The target is a DUF4440 domain-containing protein from Gammaproteobacteria. The site addressed by the antibody Fv is mostly helical, with small contributions from loops and a strand, and mixes charged, polar and hydrophobic side chains.

Target sequence: MHTSLKKKLVELELYLLKADVRVSVQDLDQLIHDDFLEFGGSGISFGKKEVLKQLPREKCPEFSATAFELRHLSCDVAQLVYRATMKKPGEFITRYSLRSSLWRKSQGRWQMIFHQGTPCEPF

Starting Fv: VH: QVQLVQSGAEVKKPGASVKVSCKASGYDIKYYALHWVRQAPGQGLEWMGYIQSIIDLEKYNEKFRGKATMTSDTSASTAYMELSSLRSDDTAVYYCARLNKRNYALDYWGQGTTVTVSS VL: DIVMTQSPSTLSASVGDRVTITCKASQDIGIYLAWYQQKPGKAPKLLISDASSLQSGVPSRFSGSGSGTEFTLTISSLQPDDFATYFCQQGYTSSLTFGQGTKLEIK

In silico complex, binder last:
């Protein structure tokens, strides 16, 4: 029943990980909800303003994301959970995490309203 | 090579509609904003709006709201712009152009489609 | 809307001249300013992005400068191929706006 929504939200999640998207303030502004909140793996929290300010200034890490599961929470809210790896430029260490994103639909389009990464053991 | 190829010239009567196509090659149109720009005879460039299908976003210059409709068919690598209720002052060349994500310039342009509205 | 004002509207010059076209934004747009060249019957061609970055294949006699609200396009030694109309465009907002154009004519 939610196979097409899962495919769409996975596509959007992966789109936000692309280097050319992460330097695009316009794309980030459109895909990230104004009330966005993230709990980072280091235990800090931040919102949309910080994302738009910092992401374009950072070198894009190498990402992989697998094992996506969709939880349909309401007609306009969905949770996407998955496993991710991240390797920062110039580093040899691969970081592993479990990820959760909430997506909200309004006016015909989906925006990310929440993201959390929890560091985990290699998988 | 990135290329945008537009449909041919159109001659229409007032009150009709026209649908201009813009076929992209060399990139995936799903991921880039595709802008539409018009140029009336002897005039400058006027921004009409854009579509970016990955994020389900269509944005219009307020002047063209209700006049222009922008759509895309990502499987056919083709974008469309439809003008309704044509008037003689809709006579112009209509361009599609791709927005560069890094610098926000229009780096690739279609060749233009001339739409002539006359009775 | 961000208003882009070009000057002059028309510029007459001879081959070999140094010419300067100015573009003024109604608000601070950082460096998100592009310059285009358009010849009659042709689509605009991107010359410069980010106020000063030359596109591949554009002759080095073209240069751009400026940030914030004032920008210039300079052609250091005008060639016959350079007689065209030039437009600036801001990309600071997703609602793009163009200057009204500068027609560069042979004297």
């Amino acid at each position: 029943m939610h196979t097409s929504l899962k495919k769409k939200l996975v596509e959007l999640e992966l789109y936000l990980l692309k280097a050319d998207v992460r330097v695009s303030v316009q794309d980030l502004d459109q895909l990230i909800h104004d009330d966005f909140l993230e709990f980072g793996g280091s235990g800090i929290s931040f919102g949309k303003k910080e994302v738009l300010k910092q992401l374009p200034r950072e070198k894009c890490p190498e990402f992989s994301a697998t094992a996506f599961e969709l939880r349909h929470l309401s007609c306009d809210v969905a949770q996407l959970v998955y496993r991710a790896t991240m390797k920062k430029p110039g580093e040899f260490i691969t970081r592993y995490s479990l990820r959760s994103s909430l997506w909200r639909k309004s006016q015909g389009r989906w925006q990310m309203i929440f993201h959390q990464g929890t560091p985990c053991e290699p998988f | 090579q990135v290329q945008l190829v537009q449909s041919g010239a159109e001659v229409k009567k007032p009150g009709a509609s026209v649908k201009v196509s813009c076929k992209a090659s060399g990139y995936d149109i799903k991921y880039y904003a595709l802008h539409w720009v018009r140029q009336a005879p002897g005039q400058g460039l006027e921004w009409m709006g854009y579509i970016q299908s990955i994020i389900d976003l269509e944005k219009y210059n307020e002047k063209f709201r209700g006049k222009a409709t922008m759509t895309s068919d990502t499987s056919a690598s083709t974008a469309y712009m439809e003008l309704s209720s044509l008037r003689s002052d809709d006579t112009a060349v209509y361009y599609c152009a791709r927005l560069n994500k890094r610098n926000y310039a229009l780096d690739y342009w279609g060749q233009g489609t001339t739409v002539t509205v006359s009775s | 809307d961000i208003v882009m004002t070009q000057s002059p509207s028309t510029l007459s010059a001879s081959v070999g001249d140094r010419v300067t076209i100015t573009c003024k934004a109604s608000q601070d747009i950082g460096i998100y300013l592009a310059w285009y060249q358009q010849k009659p019957g042709k689509a605009p061609k991107l010359l410069i992005s980010d106020a000063s970055s030359l596109q591949s294949g554009v002759p080095s006699r073209f240069s751009g400068s400026g940030s914030g609200t004032e920008f210039t396009l300079t052609i250091s030694s005008l060639q016959p191929d350079d007689f065209a109309t030039y437009f600036c465009q801001q990309g600071y907002t997703s609602s793009l706006t163009f200057g009204q154009g500068t027609k560069l004519e042979i004297k």

Residues are numbered sequentially along each chain, not by an antibody scheme. All structures and binding outcomes described here are computed rather than measured.

## Round 1: heavy-chain Ile54 to Leu

Changing heavy-chain Ile54 to Leu in CDR-H2 is expected to hurt. Both isomers rest against target Glu11, Leu12 and Tyr15, and Leu adds a hydrogen bond from its backbone to target Lys8. However, heavy-chain Gln52 loses its hydrogen bond to target Asp27, and heavy-chain Lys101 moves its salt bridge from target Asp27 to Asp20. This rearrangement may account for the loss.

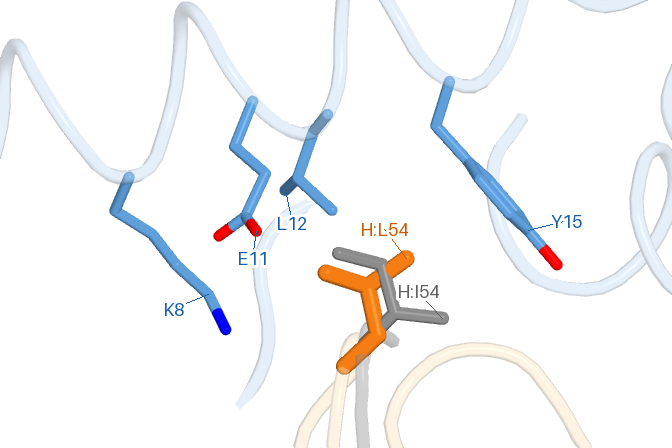
Heavy-chain Ile54 (gray) to Leu (orange), with target Lys8, Glu11, Leu12 and Tyr15 in blue. In every panel, a dashed line is a polar contact in that particular model; only those that persist from model to model count as bonds in the text.

## Round 2: heavy-chain Ile55 to Trp

The heavy-chain Ile55 to Trp variant ranks worse than the parent, which is still the starting design. Ile lies against target Gln30 and Leu31. Trp keeps both contacts, extends to target Gln26 and hydrogen-bonds to target Asp27. These added contacts do not explain the result, although the bulky ring may be costly to accommodate.

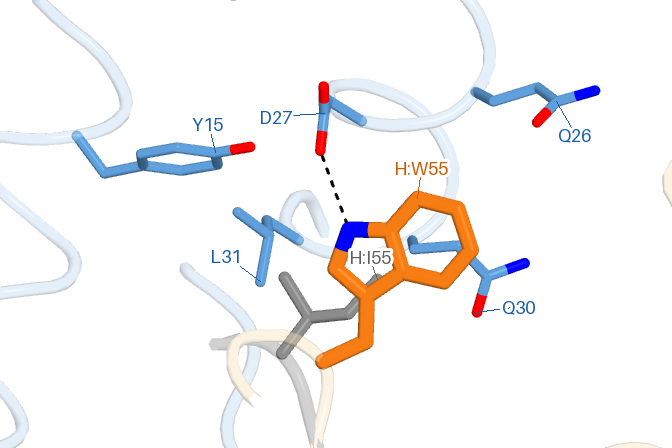
Heavy-chain Ile55 to Trp, with target Gln26, Asp27, Gln30 and Leu31.

## Round 3: heavy-chain Ile55 to Val

For heavy-chain Ile55 to Val, the predicted effect is negative. One carbon shorter, Val still touches target Leu31 but no longer reaches target Gln30, which forms a hydrogen bond with heavy-chain Tyr50 instead. With both a larger and a smaller residue falling behind, Ile appears well sized for this patch and is retained.

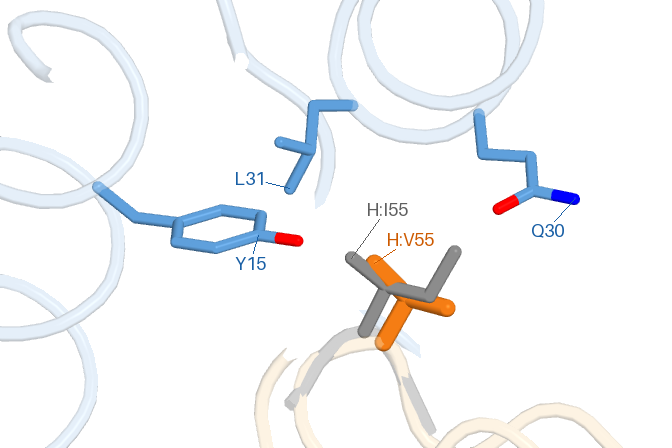
Heavy-chain Ile55 to Val, with target Tyr15, Gln30 and Leu31.

## Round 4: heavy-chain Asp56 to Ile

Heavy-chain Asp56 to Ile, also in CDR-H2, is predicted to destabilize the complex severely. Asp forms a salt bridge with target Lys8 and sits against target Arg109. The variant cannot be placed reliably on the target, so its contacts are unknown. A hydrophobic side chain is probably a poor partner for these two basic residues.

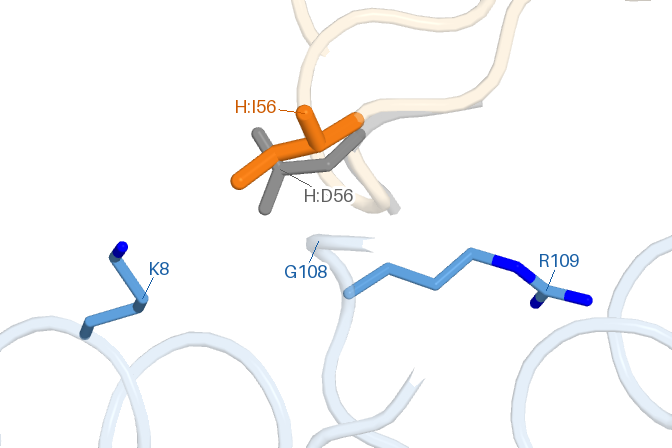
Heavy-chain Asp56 to Ile, with target Lys8, Gly108 and Arg109.

## Round 5: heavy-chain Asp56 to Thr

With heavy-chain Asp56 to Thr, the design comes out far behind in the prediction. Thr hydrogen-bonds to target Lys8, but the salt bridge and the contact with target Arg109 disappear. Since both neutral replacements fare badly, the negative charge seems to matter more than polarity alone. The parent keeps Asp.

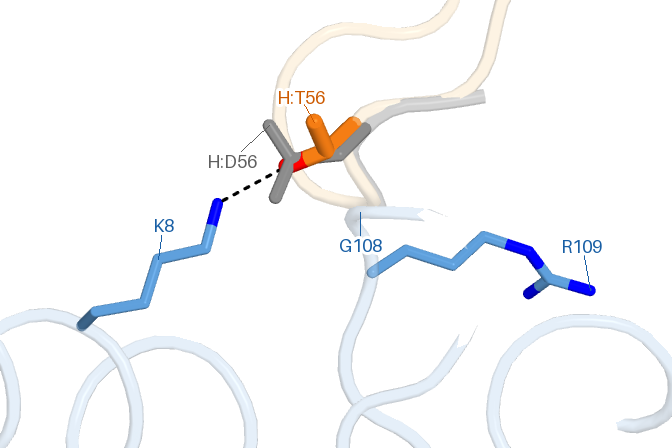
Heavy-chain Asp56 to Thr, with target Lys8, Gly108 and Arg109.

## Round 6: heavy-chain Tyr104 to Glu

Changing heavy-chain Tyr104 to Glu in CDR-H3 is expected to help. Tyr leans on target Gln26 and hydrogen-bonds to the backbone of target Val25. Glu stays against target Gln26 and bonds to both its backbone and its side chain, while heavy-chain Arg102 gains a contact with target Val23. A carboxylate plausibly suits these closely spaced hydrogen-bond donors better than a single hydroxyl does. This variant becomes the parent.

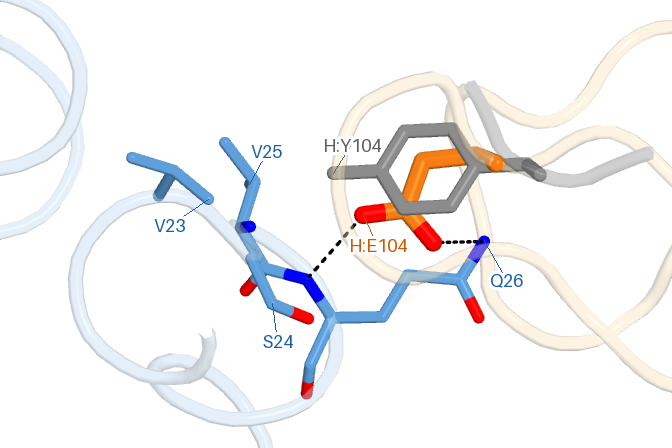
Heavy-chain Tyr104 to Glu, with target Val23, Ser24, Val25 and Gln26.

## Round 7: heavy-chain Ile54 to Leu

On the new parent, heavy-chain Ile54 to Leu ranks far worse. Here both residues contact target Glu11, Leu12 and Tyr15 and bond through their backbone to target Lys8. The variant even adds a hydrogen bond between heavy-chain Tyr31 and target Glu11, so the contacts leave the drop unexplained. Two unfavorable results for Leu suggest that this helical surface prefers the β-branched shape of Ile.

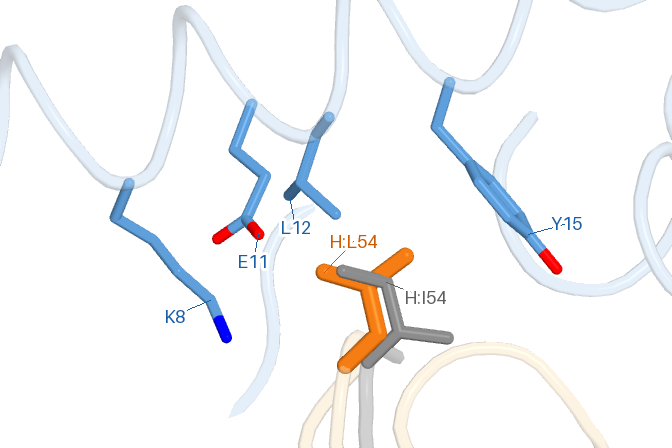
Heavy-chain Ile54 to Leu, with target Lys8, Glu11, Leu12 and Tyr15.

## Round 8: heavy-chain Asp28 to Thr

The predicted effect of heavy-chain Asp28 to Thr in CDR-H1 is roughly neutral. Neither residue makes a lasting contact with the target, which may be why removing this charge matters so little. The substitution is not carried forward.

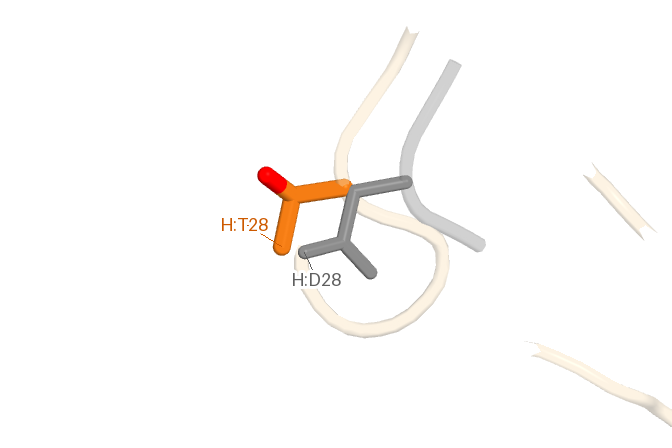
Heavy-chain Asp28 to Thr, with no target residue near enough to show.

## Round 9: heavy-chain Arg102 to Tyr

Heavy-chain Arg102 to Tyr in CDR-H3 comes out behind in the prediction. Arg touches target Val23, and Tyr preserves that contact while also meeting target Asp20. Losing a positive charge near this acidic residue may cost more than the ring contributes, although Arg forms no salt bridge with it in the parent.

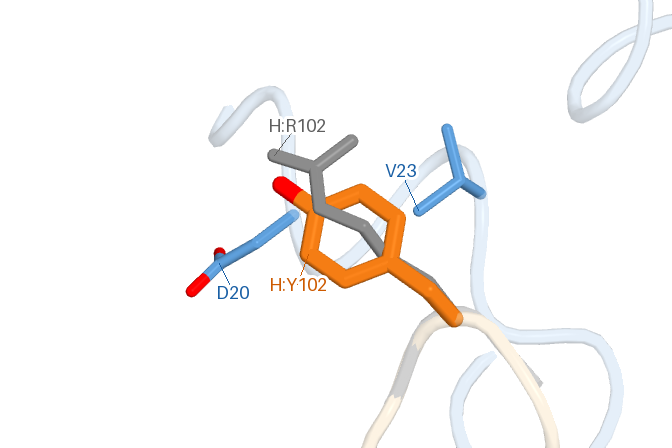
Heavy-chain Arg102 to Tyr, with target Asp20 and Val23.

## Round 10: heavy-chain Tyr31 to Trp

In CDR-H1, heavy-chain Tyr31 to Trp is predicted to destabilize the complex. Both residues lie against target Tyr15 and hydrogen-bond to it through their own backbone, and Trp also reaches target Glu11. No lost contact accounts for the outcome; the larger ring may simply fit less comfortably. Tyr is retained.

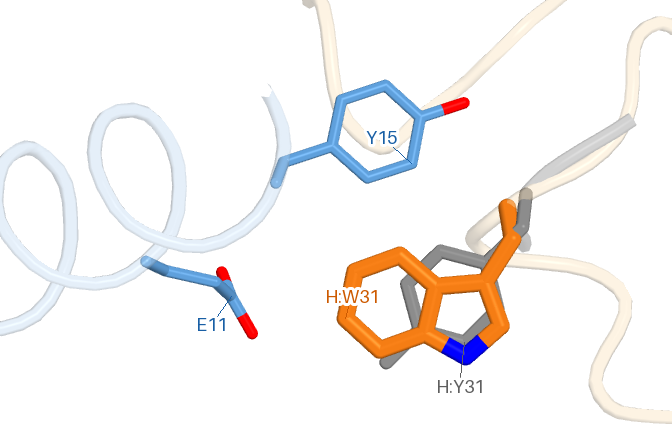
Heavy-chain Tyr31 to Trp, with target Glu11 and Tyr15.

## Round 11: light-chain Tyr92 to Lys

The light-chain Tyr92 to Lys variant ranks better and becomes the parent. Neither residue at this CDR-L3 position engages the target consistently, so direct contacts offer no explanation. The backbone of neighboring light-chain Gly91 bonds to target Gln26, and a longer-range attraction between Lys and the site's acidic residues is one possibility.

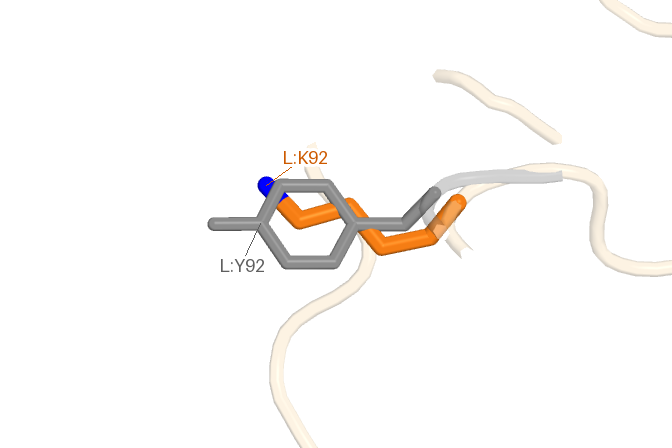
Light-chain Tyr92 to Lys, with no target residue near enough to show.

## Round 12: heavy-chain Lys101 to His

Changing heavy-chain Lys101 to His in CDR-H3 is expected to hurt considerably. Lys forms a salt bridge with target Asp27, hydrogen-bonds to target Tyr15 and runs alongside target Asp20 and Ser24. The shorter, mostly neutral His engages only target Asp27, through packing and a hydrogen bond. A new salt bridge between heavy-chain Arg102 and target Asp20 apparently does not compensate.

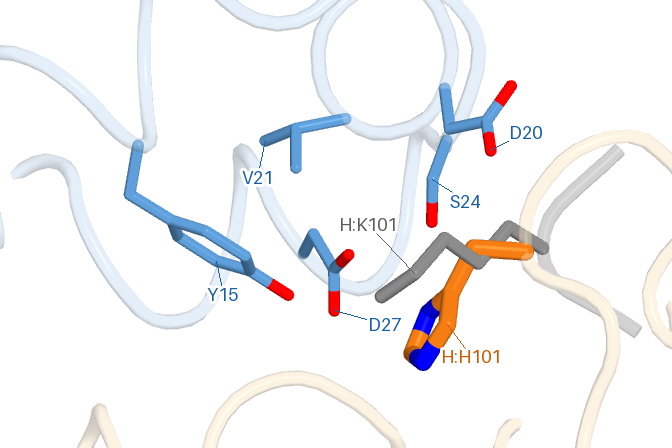
Heavy-chain Lys101 to His, with target Tyr15, Asp20, Ser24 and Asp27.

## Round 13: heavy-chain Lys101 to Gln

For heavy-chain Lys101 to Gln, the predicted effect is strongly negative. Gln hydrogen-bonds to target Tyr15 and Asp27 and still touches target Asp20, but gives up the salt bridge and the contact with target Ser24. Heavy-chain Arg102 again pairs with target Asp20, while heavy-chain Glu104 loses its bond to the side chain of target Gln26. Both replacements point to a need for the charge and reach of Lys, which stays.

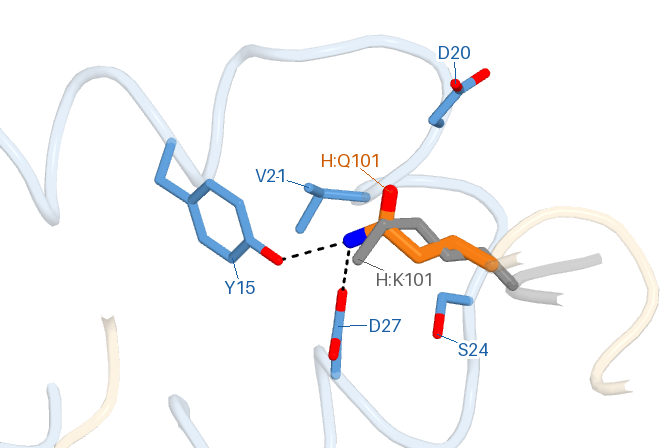
Heavy-chain Lys101 to Gln, with target Tyr15, Asp20, Ser24 and Asp27.

## Round 14: heavy-chain Leu99 to Arg

Heavy-chain Leu99 to Arg in CDR-H3 is predicted to stabilize the complex. Leu only grazes target Gln26, whereas Arg settles against it and joins heavy-chain Lys101 in forming a salt bridge with target Asp27. Heavy-chain Glu104 also trades its bond to the target Gln26 side chain for bonds to target Ser24 and the backbone of target Val25. The added charge pairing probably contributes to the gain, and the substitution is kept.

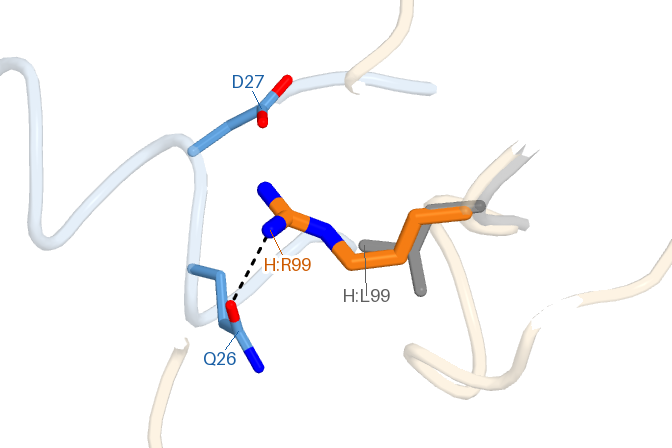
Heavy-chain Leu99 to Arg, with target Gln26 and Asp27.

## Final design and target preferences

The best design combines heavy-chain Tyr104 to Glu, light-chain Tyr92 to Lys and heavy-chain Leu99 to Arg. It ranks far better than the starting design, and its interface is predicted with confidence.

Final Fv: VH: QVQLVQSGAEVKKPGASVKVSCKASGYDIKYYALHWVRQAPGQGLEWMGYIQSIIDLEKYNEKFRGKATMTSDTSASTAYMELSSLRSDDTAVYYCARRNKRNEALDYWGQGTTVTVSS VL: DIVMTQSPSTLSASVGDRVTITCKASQDIGIYLAWYQQKPGKAPKLLISDASSLQSGVPSRFSGSGSGTEFTLTISSLQPDDFATYFCQQGKTSSLTFGQGTKLEIK

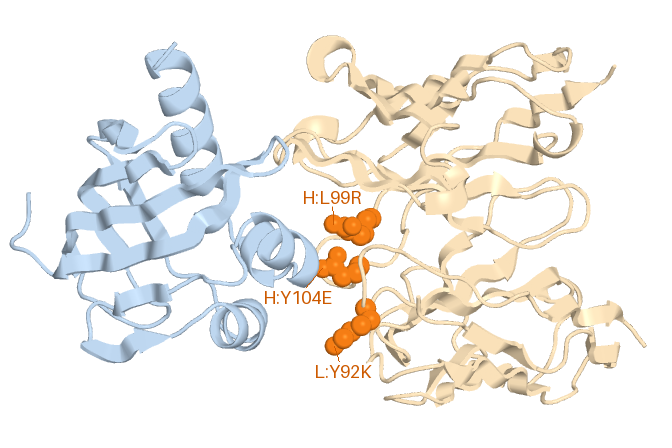
The final complex, with the target in pale blue, the binder in pale orange and side chains that differ from the start as orange spheres.

The predictions favor an interface carried by CDR-H2 and CDR-H3, with charges matched locally to the target. Heavy-chain Asp56 supplies an acid for target Lys8, while heavy-chain Arg99 and Lys101 bring long basic side chains to target Asp27. Heavy-chain Glu104 offers hydrogen-bond acceptors to the target stretch from Ser24 to Gln26. Basic residues are also preferred over Tyr at heavy-chain position 102 and light-chain position 92, for less certain reasons.

For hydrophobic packing, the predictions favor heavy-chain Ile54 against target Leu12 and Tyr15, heavy-chain Ile55 against target Gln30 and Leu31, and heavy-chain Tyr31 against target Tyr15. They argue against neutralizing heavy-chain Asp56 or Lys101, reshaping either isoleucine, or placing Trp at heavy-chain position 31 or 55, even though the larger ring touches more of the target.